Student: How does this antibody Fv sit on its target, a bacterial phosphoribosyl-AMP cyclohydrolase?

Target: MSIAQEVRFGEDGLIPVVITDAETRRLLVLCYMNAEALEKTISEGRVHTYSRSRGRVVLKGVTSGHVQALEEIRVNCDGNSLEIRVVQEVAACHAGYYSCFYRHWNPSDGTWSVDDERVFDPDRVYA

Starting design: VH: QVQLVQSGAEVKKPGASVKVSCKAFGYTFTFGRTHWVRQAPGQGLEWVGWIRGDTGKTNYAQKFQGRVTMTRDTSISTAYMELSRLRSDDTAVYYCARRNFRPRPTWIWGQGTMVTVSS VL: DIQMTQSPSSVSASVGDRVTIACRASESIYKLLNWYQQRPGKAPQLLIYAADILESGVPSRFSGSGSGTDFTLTINSLQPEDFATYYCQQGFTYPWTFGGGTKLEIK

This is the structural model for those sequences.
Amino acid sequence: MSIAQEVRFGEDGLIPVVITDAETRRLLVLCYMNAEALEKTISEGRVHTYSRSRGRVVLKGVTSGHVQALEEIRVNCDGNSLEIRVVQEVAACHAGYYSCFYRHWNPSDGTWSVDDERVFDPDRVYA
Amino acid sequence: QVQLVQSGAEVKKPGASVKVSCKAFGYTFTFGRTHWVRQAPGQGLEWVGWIRGDTGKTNYAQKFQGRVTMTRDTSISTAYMELSRLRSDDTAVYYCARRNFRPRPTWIWGQGTMVTVSS
Amino acid sequence: DIQMTQSPSSVSASVGDRVTIACRASESIYKLLNWYQQRPGKAPQLLIYAADILESGVPSRFSGSGSGTDFTLTINSLQPEDFATYYCQQGFTYPWTFGGGTKLEIK
């Protein structure tokens, strides 16, 4: 029995997925999967997502070459969201950062801080 | 920043065992993998395996399965590689390597440990 | 296992020359290829990761290119410190595998 048959997709056919770094446990990106994307992620061992703009499942990182290797899938208590732990070499973020959560807002003074340096120039990869 | 420091050179006889250490400074050692790579004199690089800091899980190259044991002691930020039933073609420099992620991802290598196997 | 074929095995060149080193993977590794420089008696030092991203502190005369199975390291205008051995390494899957090395010697 496929894990995709044992989790709860939303009314849009999608389940939210938090991608974390298997090496550091750092939060990398929030994305979405339909049942096909989840099944392909498992069968190919590489993260696949559902692209609303393209109306299809895509291999995450196919354009940049920065694919993510599946290590572990965890399901929340209600079965309606996933944490997927990955081995990532380069970056999860189209803006060129290791994590899409590369900046934080400071509640003490209301300012923003960027936490990381860019790993690659997105204009050279996604132009 | 971050540094990996390995134990000193070893001279061993065929049939013996050797245990090489790799101590991490400036790391959160409990996460990530410590990789071991060796290089015979005048030759290229060969991956031996890795150990996960958090779980102690290992992955060994097939060539070394049954002869290599990797362990770690998280309390002193140290990984170990032990190779048994040594033979002369195990003579090599043994390197440890770990991923560092801040400010951006890179690989950090230890200085290497020469292991010489001779009668 | 993914085999990495590196060529040439050695190159003789002069300061100021341009050198190109090739690396081929036996199956697609996307862009998950690293280049290392190794001076005699020293640990390998990362030059380029993800095929074309320079490591911090690496001079801009080094560049990498390629994706899939075919990759290239280029050194423009060689300097005396560039005479070393160069290795490619795939980090796509375990076991890690390395090219056989390219020794760059002064002419």

Tutor: The heavy chain meets the target loop around Glu23 and reaches Tyr98 and Asp116 through Val119 with CDR-H3. The light chain covers target Arg46, Val67 and Phe120, and both chains touch target Glu89. All structures and binding effects here are computed and would need testing by experiment. Numbering is sequential along each chain; binder residues are labelled heavy or light, and the rest are the target's.

Student: Heavy Phe101 rests against Glu23, Thr24 and Tyr98, while heavy Arg104 hydrogen-bonds to the Val119 backbone. How does heavy Phe101Val + Arg104Ser affect affinity?

Tutor: Predicted affinity decreases, and the variant cannot be placed reliably. Shorter side chains may fail to reach those partners, but neither mutation can be blamed alone.

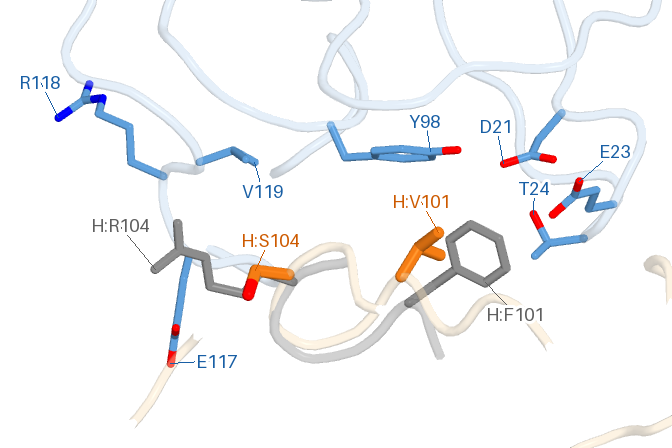
Heavy Phe101Val + Arg104Ser near Glu23, Tyr98 and Val119, with old side chains gray, new ones orange and target residues blue. These views use one predicted model apiece and draw its polar contacts as dashes; a bond that most other predictions lack is treated as absent in the text.

Student: Light Phe92 lies against Arg46 and Val67, and its backbone hydrogen-bonds to Arg46. Would you expect light Phe92Met to loosen the hold?

Tutor: Yes, the modelled hold loosens. The new contacts are uncertain, but flexible methionine may replace a flat ring poorly.

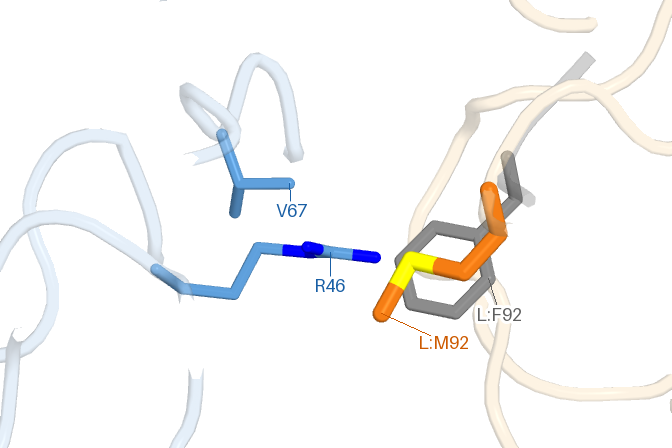
Light Phe92Met beside Arg46 and Val67.

Student: Light Ile53 touches Val119 and Phe120. Is light Ile53Val predicted to be the better binder?

Tutor: No, it is predicted worse, with no dependable placement. Valine is one carbon smaller and probably covers this hydrophobic patch less fully.

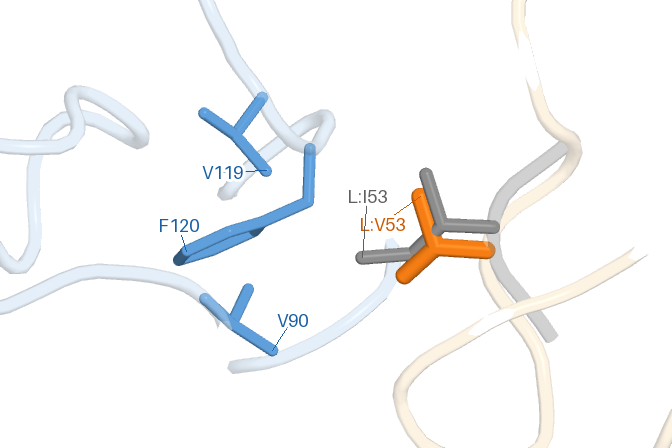
Light Ile53Val near Val90, Val119 and Phe120.

Student: Heavy Arg33 forms salt bridges with Glu23 and Glu71. What does heavy Arg33Glu do to affinity?

Tutor: Computed affinity falls. The geometry is unresolved, but reversing the charge would presumably turn attraction to both glutamates into repulsion.

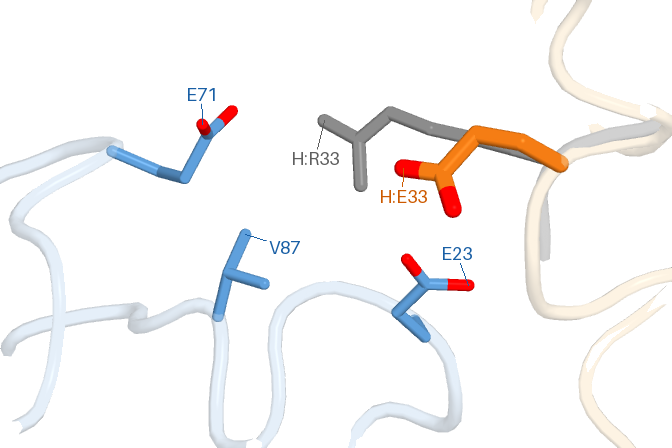
Heavy Arg33Glu overlaid on the earlier design's pose, near Glu23, Glu71 and Val87.

Student: Heavy Arg99 pairs with Glu89 and hydrogen-bonds to the Gln88 and Glu89 backbones. Would heavy Arg99Lys loosen the hold?

Tutor: No, it is predicted to tighten it, making this the best design so far. Lysine keeps those interactions, while heavy Phe31 loses contact with Arg25. The contacts do not explain the gain.

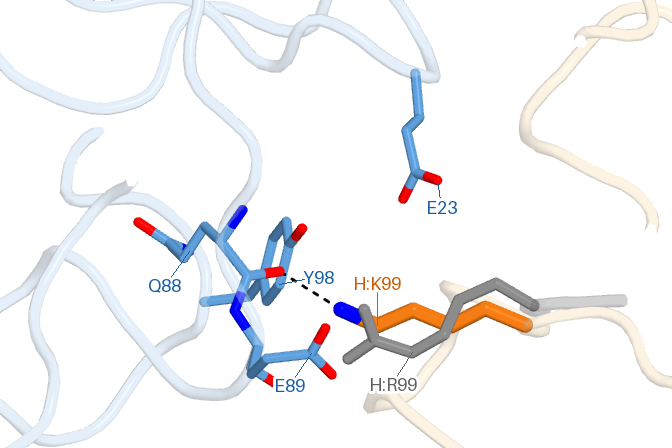
Heavy Arg99Lys among Glu23, Gln88, Glu89 and Tyr98.

Student: Light Gly91 only grazes Glu89. Is light Gly91Leu predicted to bind better?

Tutor: Yes, it is predicted better and carries forward. Leucine settles against Glu89, probably filling space that glycine leaves empty. Heavy Arg104 also gains a hydrogen bond to the Arg118 backbone.

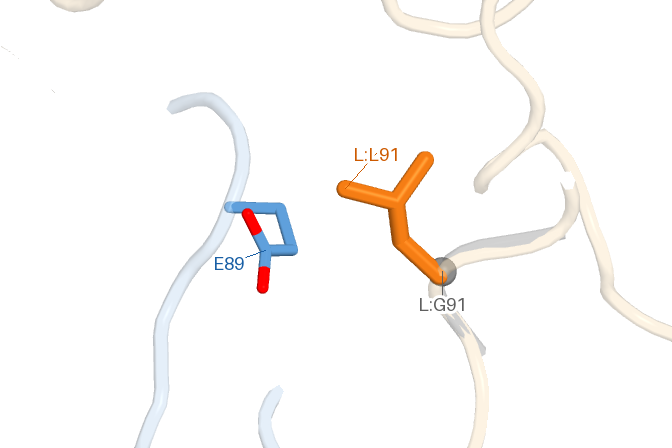
Light Gly91Leu beside Glu89.

Student: Light Tyr49, in the framework, leans on Val119, and light Thr93 brushes Arg46. Evaluate light Tyr49Ser + Thr93Glu.

Tutor: There is no discernible effect on predicted affinity, so neither is kept. Light Ser49 has no lasting contact, light Glu93 still only brushes Arg46, and heavy Arg104 loses its bond to Arg118. Those lost contacts may matter little, unless the mutations offset each other.

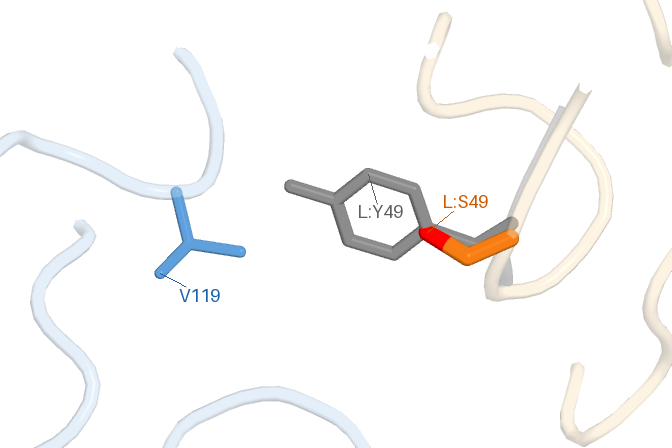
Light Tyr49Ser beside Val119.

Student: Would light Phe92Glu, replacing the ring against Arg46 and Val67, loosen the hold?

Tutor: Yes, the predicted hold loosens greatly, and no trustworthy arrangement emerges. Glutamate might seem a natural partner for arginine, but together with the methionine result, this suggests the site prefers a broad aromatic surface.

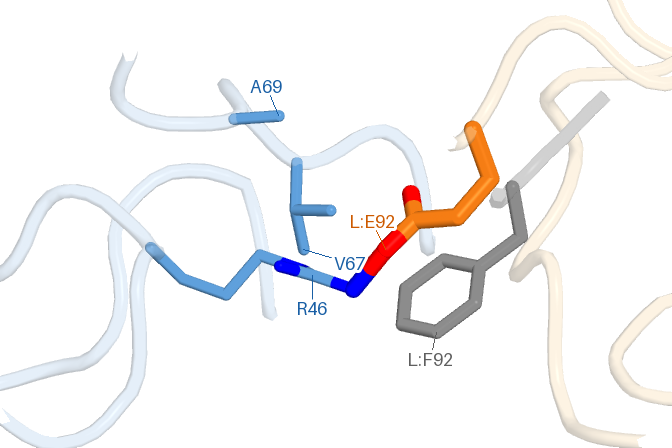
Light Phe92Glu near Arg46, Val67 and Ala69.

Student: Heavy Arg104 bonds to the Arg118 and Val119 backbones and, like light Tyr49, lies against Val119. Is heavy Arg104Tyr + light Tyr49Val predicted to be better?

Tutor: No, it is predicted comparable and is set aside. Heavy Tyr104 skims Glu117 and Val119, and light Val49 hardly reaches Val90. Light Ala50 loses its contact with Val90, while heavy Trp107 gains a hydrogen bond to Glu89 that may compensate for the losses.

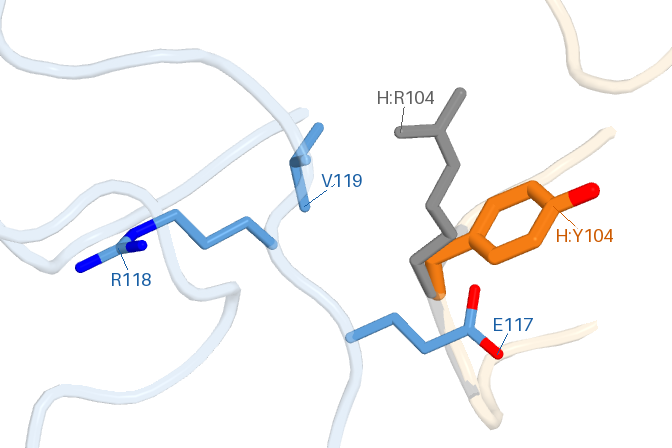
Heavy Arg104Tyr near Glu117, Arg118 and Val119.

Student: Light Tyr30 spans Leu59, Gly65 and Val67. How does light Tyr30Gly affect affinity?

Tutor: Predicted affinity drops sharply. Glycine retains only a faint touch on Gly65, and heavy Arg104 loses its bond to Arg118. Removing the ring probably uncovers a valuable nonpolar patch and may also make CDR-L1 floppier.

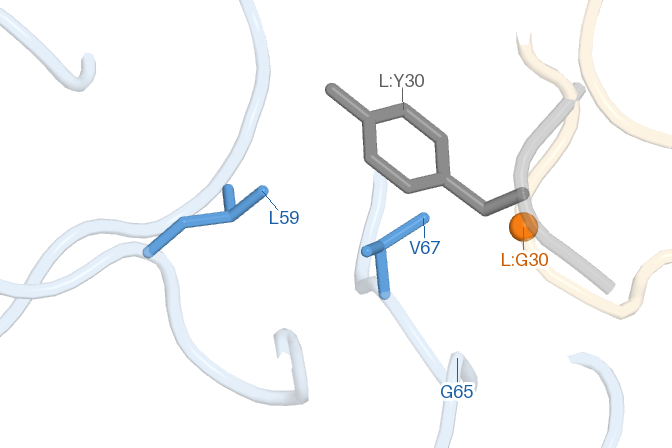
Light Tyr30Gly near Leu59, Gly65 and Val67.

Student: Light Leu32 sits against Val67 and Glu89. Would you expect light Leu32Asp to loosen the hold?

Tutor: Yes, the computed hold is far weaker. The variant's position is uncertain, but aspartate would likely sacrifice hydrophobic contact with Val67 while bringing negative charge close to Glu89.

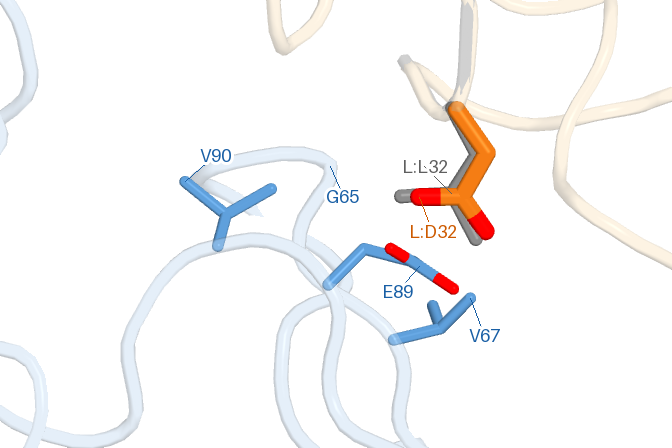
Light Leu32Asp overlaid on the earlier design's pose, near Val67, Glu89 and Val90.

Student: Heavy Arg52 is close to the similarly charged Arg25, and light Leu91 rests on Glu89. Is heavy Arg52Phe + light Leu91Arg predicted to bind better?

Tutor: No, it is predicted comparable, so the best design so far stands. Heavy Phe52 meets Glu23, and the heavy Arg33 backbone gains a hydrogen bond to it. Light Arg91 lies against Glu89 and forms a salt bridge, but heavy Lys99 loses its own bridge there. Gains and losses may cancel.

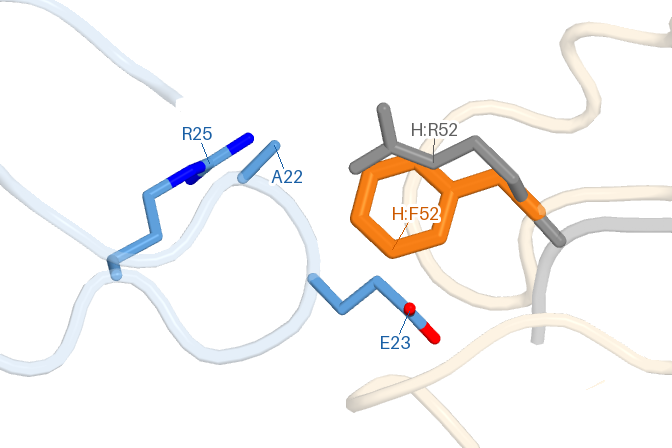
Heavy Arg52Phe, from the paired variant, near Ala22, Glu23 and Arg25.

Student: Evaluate heavy Arg52Phe alone, again replacing the arginine near Arg25.

Tutor: Predicted affinity increases, and the mutation is kept. The ring rests on Glu23, plausibly trading charge repulsion for packing. This also suggests that light Leu91Arg cancels the benefit in the paired variant, perhaps by competing with heavy Lys99 for Glu89.

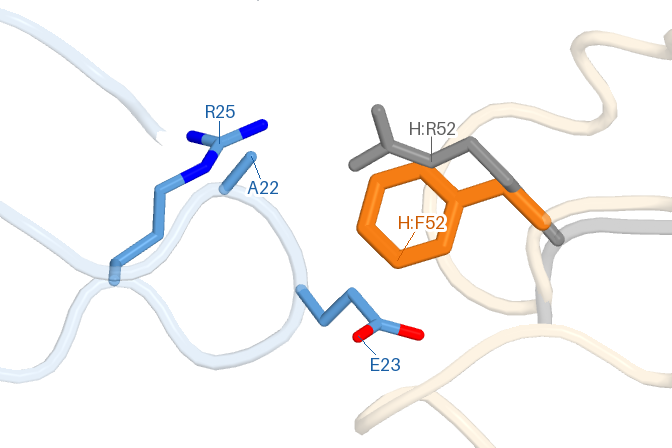
Heavy Arg52Phe alone near Ala22, Glu23 and Arg25.

Student: Heavy Phe31 contacts Thr24, and light Thr93 grazes Arg46. Would heavy Phe31Glu + light Thr93Ser loosen the hold?

Tutor: No, the modelled hold tightens, and both are kept. Each new residue makes much the same contact as before, while heavy Arg102 now presses against Arg26. Glutamate may suit the positive neighborhood of Arg25 and Arg26, but it forms no salt bridge, and neither mutation can take sole credit.

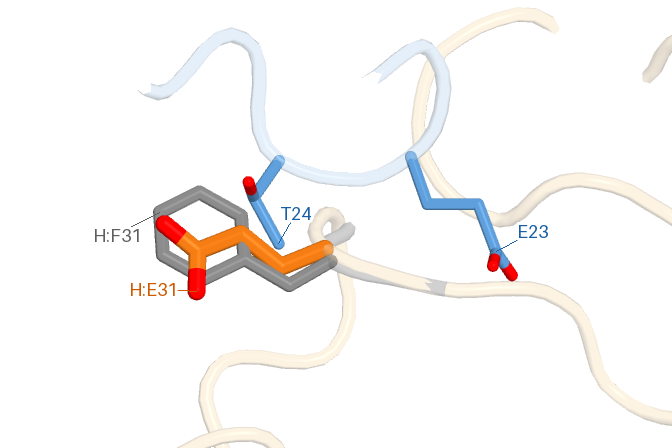
Heavy Phe31Glu beside Glu23 and Thr24.

Student: Which design ranks best overall?

Tutor: The one with heavy Phe31Glu + Arg52Phe + Arg99Lys and light Gly91Leu + Thr93Ser. It is predicted to bind far better than the starting design, with a confidently modelled interface.

Final design: VH: QVQLVQSGAEVKKPGASVKVSCKAFGYTFTEGRTHWVRQAPGQGLEWVGWIFGDTGKTNYAQKFQGRVTMTRDTSISTAYMELSRLRSDDTAVYYCARKNFRPRPTWIWGQGTMVTVSS VL: DIQMTQSPSSVSASVGDRVTIACRASESIYKLLNWYQQRPGKAPQLLIYAADILESGVPSRFSGSGSGTDFTLTINSLQPEDFATYYCQQLFSYPWTFGGGTKLEIK

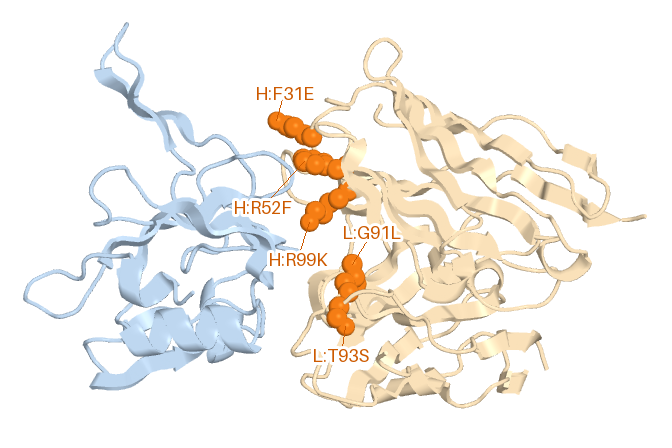
The final complex, with the target pale blue, the binder pale orange and side chains that differ from the start as orange spheres.

Student: What does this target want from a binder?

Tutor: On the heavy chain, the predictions favor positive charge facing the target's glutamates: heavy Arg33 by Glu23 and Glu71, and heavy Lys99 between Glu23 and Glu89. Near Arg25, they prefer neutral heavy Phe52 to arginine. Keeping heavy Phe101 looks prudent, and heavy Glu31 with light Ser93 looks helpful, though both conclusions rest on paired mutations.

On the light chain, they favor substantial aromatic or aliphatic side chains: light Tyr30, light Leu32 and light Phe92 around Val67, light Ile53 on Val119 and Phe120, and light Leu91 against Glu89. Light position 49 and heavy position 104 seem more tolerant.

The predictions argue against trimming light Tyr30 or light Ile53, adding arginine at light position 91, or placing an acid at heavy position 33 or light positions 32 and 92. An opposite charge nearby on the target is not enough reason to give up good packing.